# Supplementary Note: Nanobody Mutations Against an Acidic, Arginine-Bearing Helical Face of a TetR-Family Regulator

The target is a TetR-family transcriptional regulator from Salinibacter, possibly shown as a single domain; proteins of this family are typically helical and bind DNA. The binder is a nanobody. The structures and outcomes below are all computed, and none has been measured.

The site poses a mixed chemical problem. Its helices present nonpolar and aromatic surface, notably W21 and W69, ringed by acids such as E14, E65, E68, E76 and E93. In the middle sits a basic residue, R94. A binder must cover the tryptophans, satisfy the acids and live beside that arginine.

Target sequence: MPRSPTFDRDAKVEQAMQLFWEKGYESTSVQDLVDHLGLNRSSLYNAFGGKHELYLEALDRYRQEDIEWLRGQLREAPTALKGIRQAFVTVAERATESCCGCFTTNAAVECAPRDASTQKRARESFEKMRSLFRTAVEQAQEEGAVDPSRDAKALGCHLTNVYNGIHLTAKTDPPDAVVQDIVEETLRGLTCSARDASP

Starting nanobody: QVQLVESGGGLVQPGGSLRLSCAASRSLSSFLSMGWYRQAPGKERESVASHVIHQPNEYADSVKGRFTISRDNAKNTVYLQMNSLKPEDTAVYYCTTKDLTTKEESWGQGTQVTVSS

Predicted starting complex, target first:
């Protein structure tokens, strides 16, 4: 008989993250967590403090992975514009194949108006995304791909909004071209007019 | 070409646990997906666990609740935690990745997991 107590805490947070991502906060009961994680109630409370605390840890795990992925895309591309393009192409492809959306965006919609801890986390993630896109736009301006007179801070805000909006739009299962049009229009808007020379 | 090196396989008794590791030669952020397949003697290779960017993890029905895929981005390593192992889990386990851009698949050499008394 397994004893209660010692378990791989990171694995349990990952399991909880998958459940909350699929079901949302309100639809996930404490019993659902007990069953899914293979823990008894006292172990869950002792290790994590409760459903809300575990939700916040799961959200933090997702947020960290999400931001690390985006940073990698923007940093590892041969040019900044290609990095921005790849990030948008990827989210568009993945969002149209998933029924679950983005956990951070889902949390913002479901919980943030009534839960300050969730609101703070979503706000911080969106701030980090805006900063990453701003930096990538600034780099693209230095590379000559984006007009240097454009406001990189404002473009970072716009790109972040569109990026998050793709997750929302894709949840409605639109025609394939809808999300692709969004990506193409967004990237076209970044093109520096000084680079628009006739052949 | 991506190099994938699995480790952590071995012989274990029923009910035991193992943790498989897969060290990748590139940043994990460069992959669309990463996952684990297994092939038992005389059977076709089957998906065990997978992570696809921006999607929840997926598991074969036979391992749900017992196996967990995870990652350490700093070490470029993908893990498979296998608990409550059964003789039916005996197989060669392969790490696999799919390139984010080219969609090319890469496979490790495999690591043997044997569950027996």
């Amino acid at each position: 008989m397994p004893r209660s107590p010692t378990f791989d805490r990171d694995a349990k947070v990952e399991q909880a993250m998958q459940l909350f991502w699929e079901k949302g906060y309100e639809s996930t009961s404490v019993q659902d967590l007990v069953d899914h994680l293979g823990l008894n109630r006292s172990s869950l409370y002792n290790a994590f403090g409760g459903k809300h605390e575990l939700y916040l840890e799961a959200l933090d795990r997702y947020r960290q992975e999400d931001i690390e992925w985006l940073r990698g895309q923007l940093r590892e591309a041969p040019t900044a514009l290609k990095g921005i393009r790849q990030a948008f192409v990827t989210v568009a492809e993945r969002a149209t194949e998933s029924c679950c959306g983005c956990f951070t965006t889902n949390a913002a919609v479901e919980c943030a108006p009534r839960d300050a801890s969730t609101q703070k986390r979503a706000r911080e993630s969106f701030e980090k995304m805006r900063s990453l896109f701003r930096t990538a736009v600034e780099q693209a301006q230095e590379e000559g791909a984006v007009d240097p007179s454009r406001d990189a801070k404002a473009l970072g805000c716009h790109l972040t909004n569109v990026y998050n909006g793709i997750h929302l739009t894709a949840k409605t299962d639109p025609p394939d071209a809808v999300v692709q049009d969004i990506v193409e229009e967004t990237l076209r808007g970044l093109t520096c007019s000084a680079r628009d020379a006739s052949p | 070409q991506v190099q994938l090196v699995e480790s952590g396989g071995g012989l274990v008794q029923p009910g035991g646990s193992l943790r498989l590791s897969c060290a990748a030669s590139r940043s994990l952020s460069s992959f669309l997906s990463m996952g684990w397949y297994r092939q038992a003697p005389g059977k076709e290779r089957e998906s065990v666990a997978s992570h696809v960017i921006h999607q929840p993890n997926e598991y074969a029905d036979s391992v749900k609740g017992r196996f967990t895929i995870s990652r350490d981005n700093a070490k470029n390593t993908v893990y498979l935690q296998m608990n409550s192992l059964k003789p039916e889990d005996t197989a060669v386990y392969y790490c696999t990745t799919k390139d984010l851009t080219t969609k090319e698949e890469s496979w490790g050499q495999g690591t043997q997991v044997t569950v027996s008394s």

Numbering runs sequentially along each chain and does not follow an antibody scheme. In the starting model, the binder's CDR2 covers target W69, R94 and W21, CDR1 reaches target Q73, E76 and R94, and CDR3 touches target Q86, T90 and E93. Framework R71 forms a salt bridge with target E65. This design is the first baseline.

## Step 1: L32Q

L32 lies in the binder's CDR1, where its nonpolar side chain rests against target R94. The mutation replaces it with a polar side chain of similar length.

The calculation is indifferent: L32Q ranks level with the baseline, which is kept. Q32 trades the nonpolar contact for a hydrogen bond to target R94, but the binder's S27 and S29 lose their bonds to target Q73 and E76. These changes may offset each other.

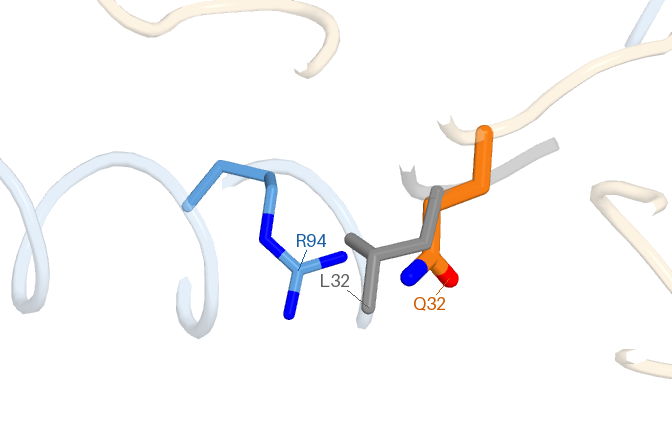
L32Q in CDR1, with the old side chain in gray, the new one in orange and target residue R94 in blue. Only one of the repeated predictions is pictured each time, with dashes for its possible hydrogen bonds; some don't hold up in repeat predictions, and the text doesn't count them.

## Step 2: I53F

I53, in CDR2, sits against target W69. Phenylalanine is also nonpolar, but larger and aromatic.

The mutation is disfavored by the calculation, and I53 stays. The model cannot place F53 dependably against the target. Its greater bulk may not fit the space that isoleucine occupies.

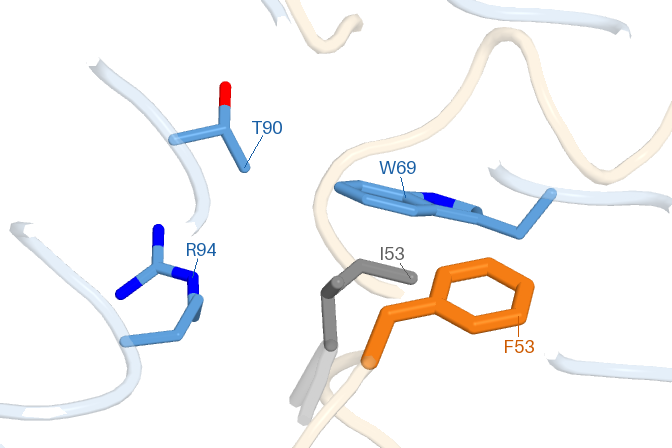
I53F in CDR2, shown with target residues W69, T90 and R94.

## Step 3: L32F

Here the binder's L32, still in contact with target R94, becomes an aromatic residue.

L32F is predicted to destabilize the complex, so the baseline does not change. F32 makes only marginal contact with target E93 and R94, although the binder's I53 gains target T90 and Q55 gains target R94. The larger ring probably fits less well than leucine.

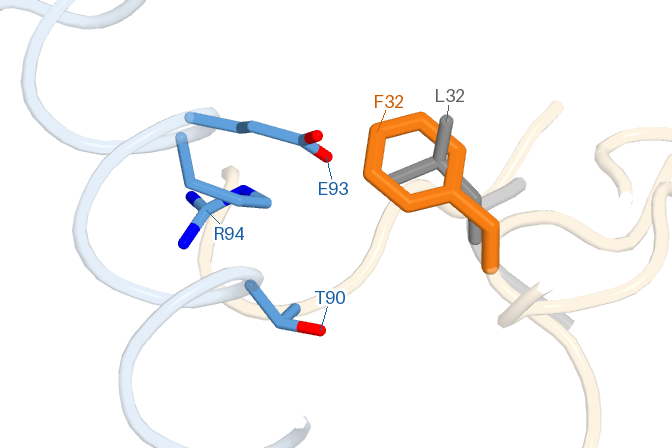
L32F in CDR1, shown with target residues T90, E93 and R94.

## Step 4: I53E

The same CDR2 isoleucine, resting on target W69, is now exchanged for a negatively charged side chain.

The calculation strongly disfavors I53E, and it is not carried forward. E53 has no reliably modelled position. A likely reason is that a charged group is a poor substitute for a nonpolar one beside tryptophan.

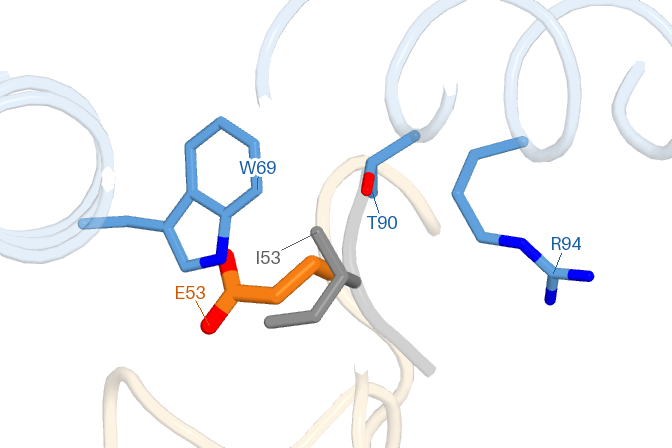
I53E in CDR2, shown with target residues W69, T90 and R94.

## Step 5: S29Y

S29 is a small CDR1 residue. Its backbone hydrogen-bonds to target Q73, and the residue also bonds to target E76. Tyrosine adds a large aromatic ring.

This mutation is favored by the calculation, and S29Y joins the baseline. Y29 keeps the backbone bond to target Q73 and spreads over target E68, W69, G72 and E76. The added aromatic surface near W69 plausibly helps, though the binder's V52 and H54 each give up a contact.

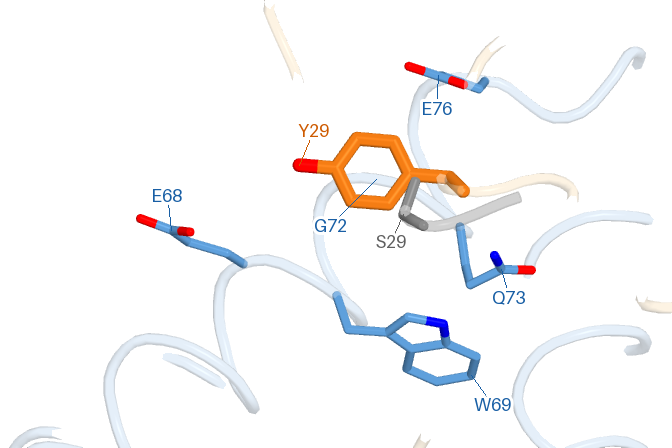
S29Y in CDR1, shown with target residues E68, W69, G72, Q73 and E76.

## Step 6: I53V

In the new baseline, the binder's I53 touches both target W69 and T90. Valine is slightly smaller but keeps the branched, nonpolar character.

I53V is predicted to stabilize the complex further and becomes part of the baseline. V53 retains target W69 and gives up T90, while the neighboring H54 regains target V91. The smaller side chain may simply fit better here; the contact changes are too modest to prove it.

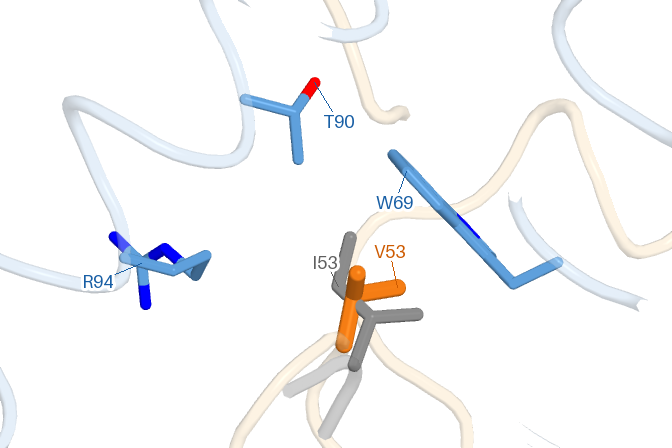
I53V in CDR2, shown with target residues W69, T90 and R94.

## Step 7: H54R/L100N

Two mutations come together. In CDR2, H54 contacts target W69, T90, V91 and R94; in CDR3, L100 rests against target Q86. The first becomes a full positive charge, the second a polar amide.

The pair is strongly disfavored, and the baseline is retained. The whole pose shifts. R54 finds a salt bridge with target D66 and contacts target Y163 and H167, while N100 hydrogen-bonds to target W69 and Q73. The new bonds evidently do not compensate in the prediction, perhaps because R54 leaves the tryptophan surface that H54 covered. Neither mutation can be blamed alone.

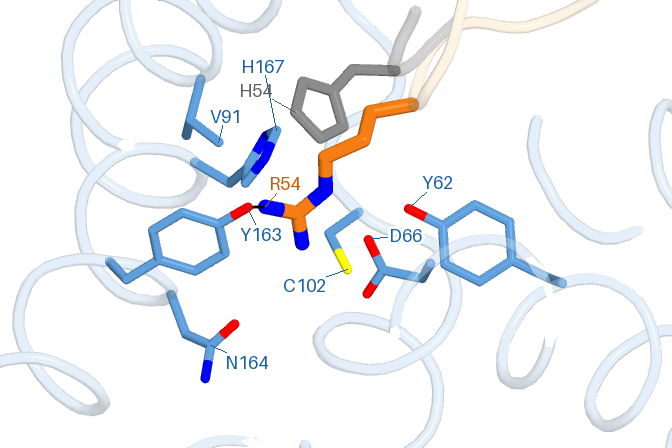
H54R in CDR2, shown with target residues Y62, D66, V91, C102, Y163, N164 and H167.

## Step 8: N57T

N57, at the far end of CDR2, hydrogen-bonds to target E14. Threonine is also polar, but carries a hydroxyl in place of the amide.

N57T is disfavored by the calculation, leaving N57 in place. T57 bonds to target Q18 through both its backbone and its side chain, but the bond to target E14 disappears. Losing that acidic partner is the likely cost.

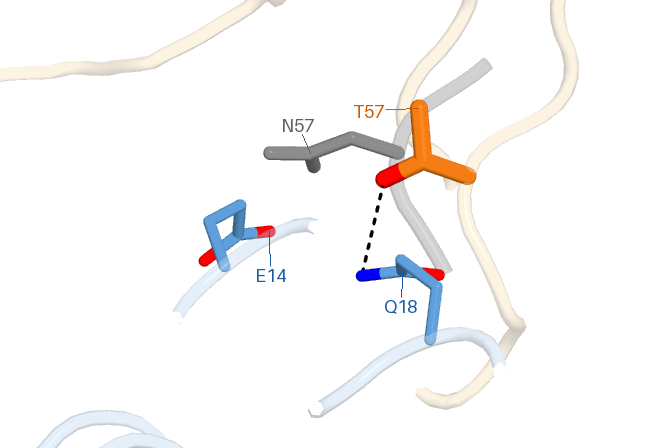
N57T in CDR2, shown with target residues E14 and Q18.

## Step 9: L32R

The binder's L32, against target R94, is replaced by another arginine.

The predicted effect is strongly destabilizing, and the baseline keeps its leucine. R32 cannot be placed with confidence. Two positive charges, one on each protein, would be expected to repel here.

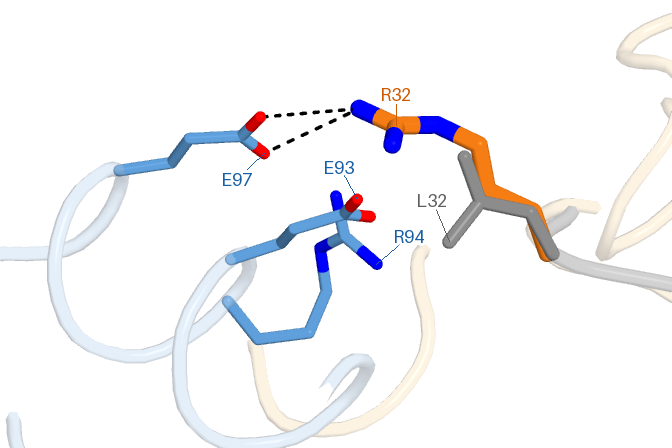
L32R in CDR1, shown with target residues E93, R94 and E97.

## Step 10: V53F

Phenylalanine returns to position 53, this time replacing the valine that touches target W69 and with Y29 present in CDR1.

The calculation disfavors V53F by a large margin; V53 remains. F53 does reach target W69, and its backbone bonds to target R94. Elsewhere, Y29 loses target G72 and P56 loses target Q18. Contact with the tryptophan is thus not enough, and the ring's size again seems the likelier problem.

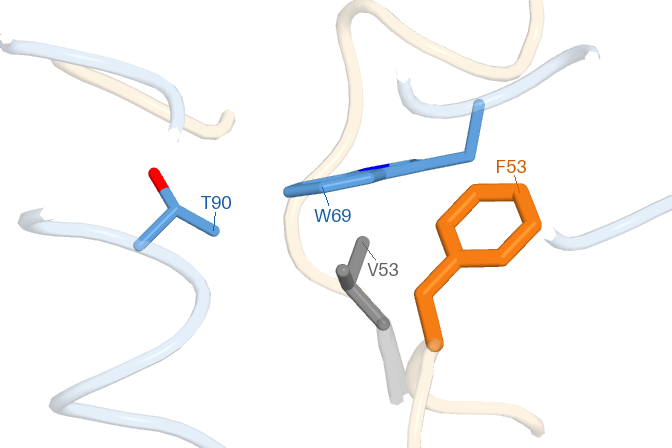
V53F in CDR2, shown with target residues W69 and T90.

## Step 11: L32A

Alanine cuts the binder's L32 down to a single methyl group, where leucine had lain along target R94.

L32A is predicted to destabilize the complex, so the mutation is dropped. A32 hardly reaches target R94, and the binder's K103 now brings its positive charge close to that same arginine. The short side chain probably leaves too little contact.

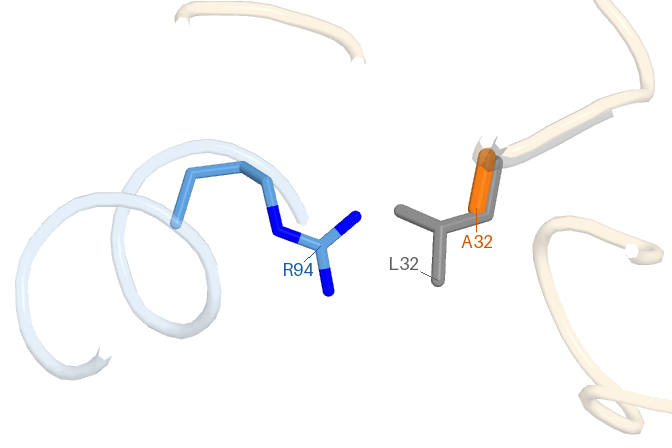
L32A in CDR1, shown with target residue R94.

## Step 12: Y29T/K103E

Y29, in CDR1, covers target E68, W69, G72 and E76, with its backbone bonded to target Q73. K103, in CDR3, forms a salt bridge with target E93. Threonine is far smaller than tyrosine, and glutamate reverses the charge at 103.

Together the two are favored by the calculation, and both enter the baseline. T29 keeps target W69 and the backbone bond to Q73, while E103 has no lasting partner. The binder's R19 now meets target F7, H54 reaches target H167, and the Q55 side chain bonds to the backbone of target R94. The direct contacts at the two mutated positions shrink, so they do not explain the gain, and the credit cannot be divided.

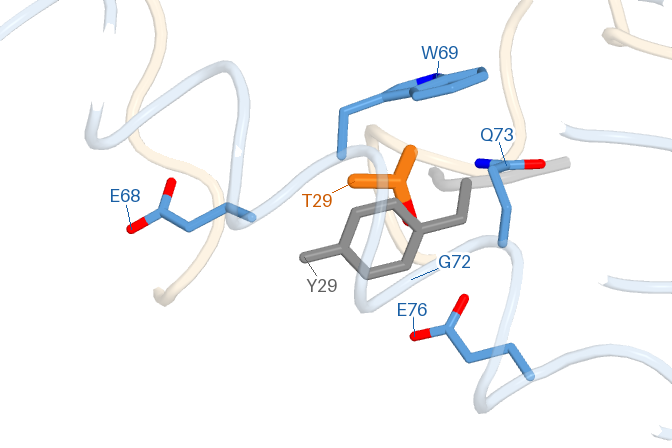
Y29T in CDR1, shown with target residues E68, W69, G72, Q73 and E76.

## Step 13: V53Y/Q55G

Both changes fall in CDR2. V53 touches target W69 and R94; Q55 hydrogen-bonds to target E97 and to the backbone of target R94, and lies against S98. Tyrosine enlarges the first position, and glycine removes the second side chain.

The calculation strongly disfavors the combination, and the baseline stands. Neither new residue is placed dependably. Glycine cannot supply the side-chain bonds of Q55, which probably contributes, but the share due to Y53 is unresolved.

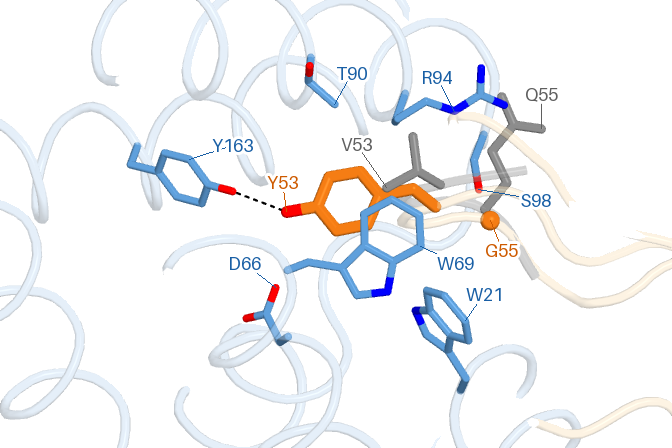
V53Y/Q55G in CDR2, shown with target residues W21, D66, W69, T90, R94, S98 and Y163.

## Step 14: N57V

The binder's N57 bonds to target E14, and its backbone bonds to target Q18. Valine is close in size to threonine but has no polar group.

N57V is predicted to be strongly destabilizing, and N57 is kept. V57 holds on to target Q18 but loses E14, and the framework contacts of R19, Q81 and N83 with target F7, A11 and D8 vanish too. A nonpolar side chain cannot satisfy the acid.

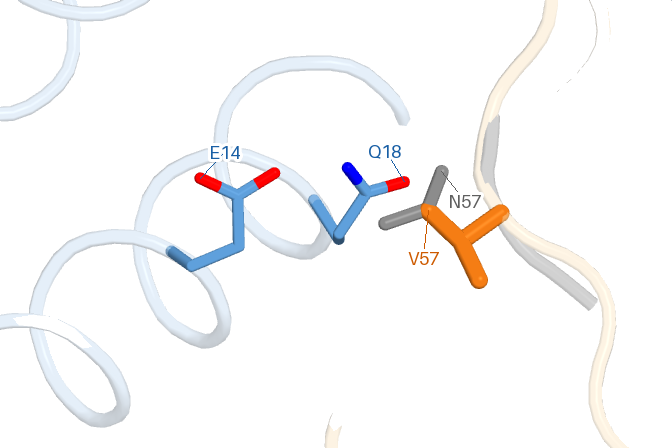
N57V in CDR2, shown with target residues E14 and Q18.

## Step 15: V53Y/L100S

V53 again becomes tyrosine, now alongside a CDR3 change: L100, which rests on target Q86, becomes a small polar serine.

The pair is strongly disfavored, and neither mutation is adopted. Y53 settles on target E65 and W69, while S100 finds no stable partner. The binder's L32 also loses target R94. Loss of nonpolar surface at 100 may matter, but the two effects cannot be separated.

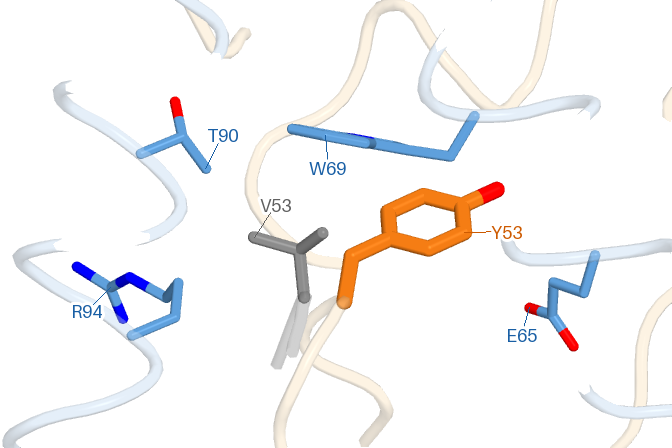
V53Y in CDR2, shown with target residues E65, W69, T90 and R94.

## Step 16: V53L

Leucine keeps position 53 nonpolar, in place of the valine touching target W69 and R94, but is longer and branches farther from the backbone.

V53L is disfavored by a wide margin, and the baseline is unchanged. L53 has no dependable position in the model. Since it is as greasy as its predecessors, side-chain shape is the more likely issue.

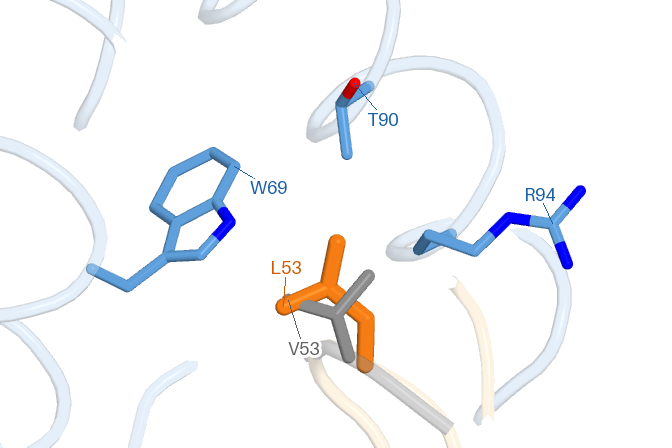
V53L in CDR2, shown with target residues W69, T90 and R94.

## Step 17: L32N

The last mutation gives the binder's L32, in contact with target R94, a short polar amide.

The calculation strongly disfavors L32N, and leucine stays. N32 hydrogen-bonds to target W69 and R94, yet T29 loses both its contact with W69 and its backbone bond to Q73. The new bonds may not repay that disturbance in CDR1.

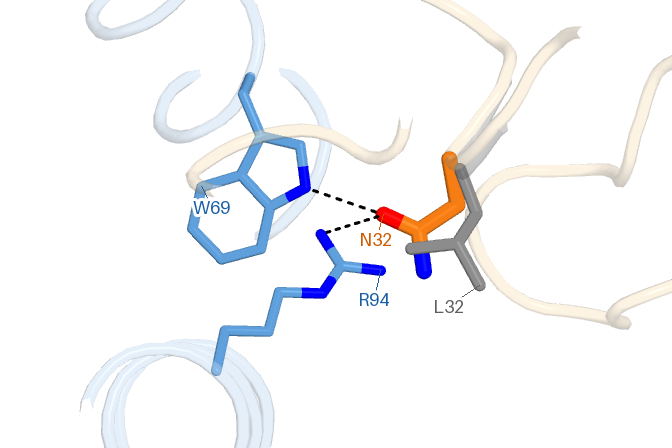
L32N in CDR1, with the old binder laid onto the new pose and target residues W69 and R94 drawn.

## The overall best design

The best design is the baseline set at step 12. It differs from the start by S29T, I53V and K103E, and is predicted to be far better than the starting nanobody.

Final nanobody: QVQLVESGGGLVQPGGSLRLSCAASRSLTSFLSMGWYRQAPGKERESVASHVVHQPNEYADSVKGRFTISRDNAKNTVYLQMNSLKPEDTAVYYCTTKDLTTEEESWGQGTQVTVSS

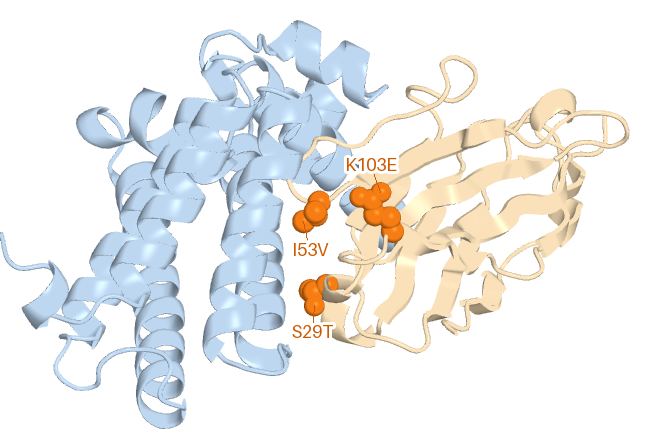
The whole final complex, with the target in pale blue, the binder in pale orange and the side chains that differ from the start as orange spheres.

## What this target wants from a binder

The predictions favor a compact CDR2 centered on target W69 and R94. Position 53 wants a small, branched, nonpolar side chain: valine is preferred over isoleucine, while leucine, phenylalanine and glutamate all fare worse. Tyrosine fails there too, though only in pairs.

Position 32 wants leucine against target R94. Glutamine is tolerated in the starting design, but alanine, phenylalanine, asparagine and arginine are disfavored, so polarity alone is not the rule. Position 57 wants asparagine, whose bond to target E14 neither threonine nor valine replaces.

Other lessons are less certain. H54, Q55 and L100 make useful-looking contacts, but were changed only in losing pairs. At position 29, tyrosine improves on serine; threonine does better still, but only together with K103E. The framework adds polar and charged contacts with the acidic rim, including R71 with target E65 and N73 with target E68, which were never tested directly. Above all, the predictions advise against bulk or charge at position 53, a second arginine facing target R94, and the loss of the polar partner for E14.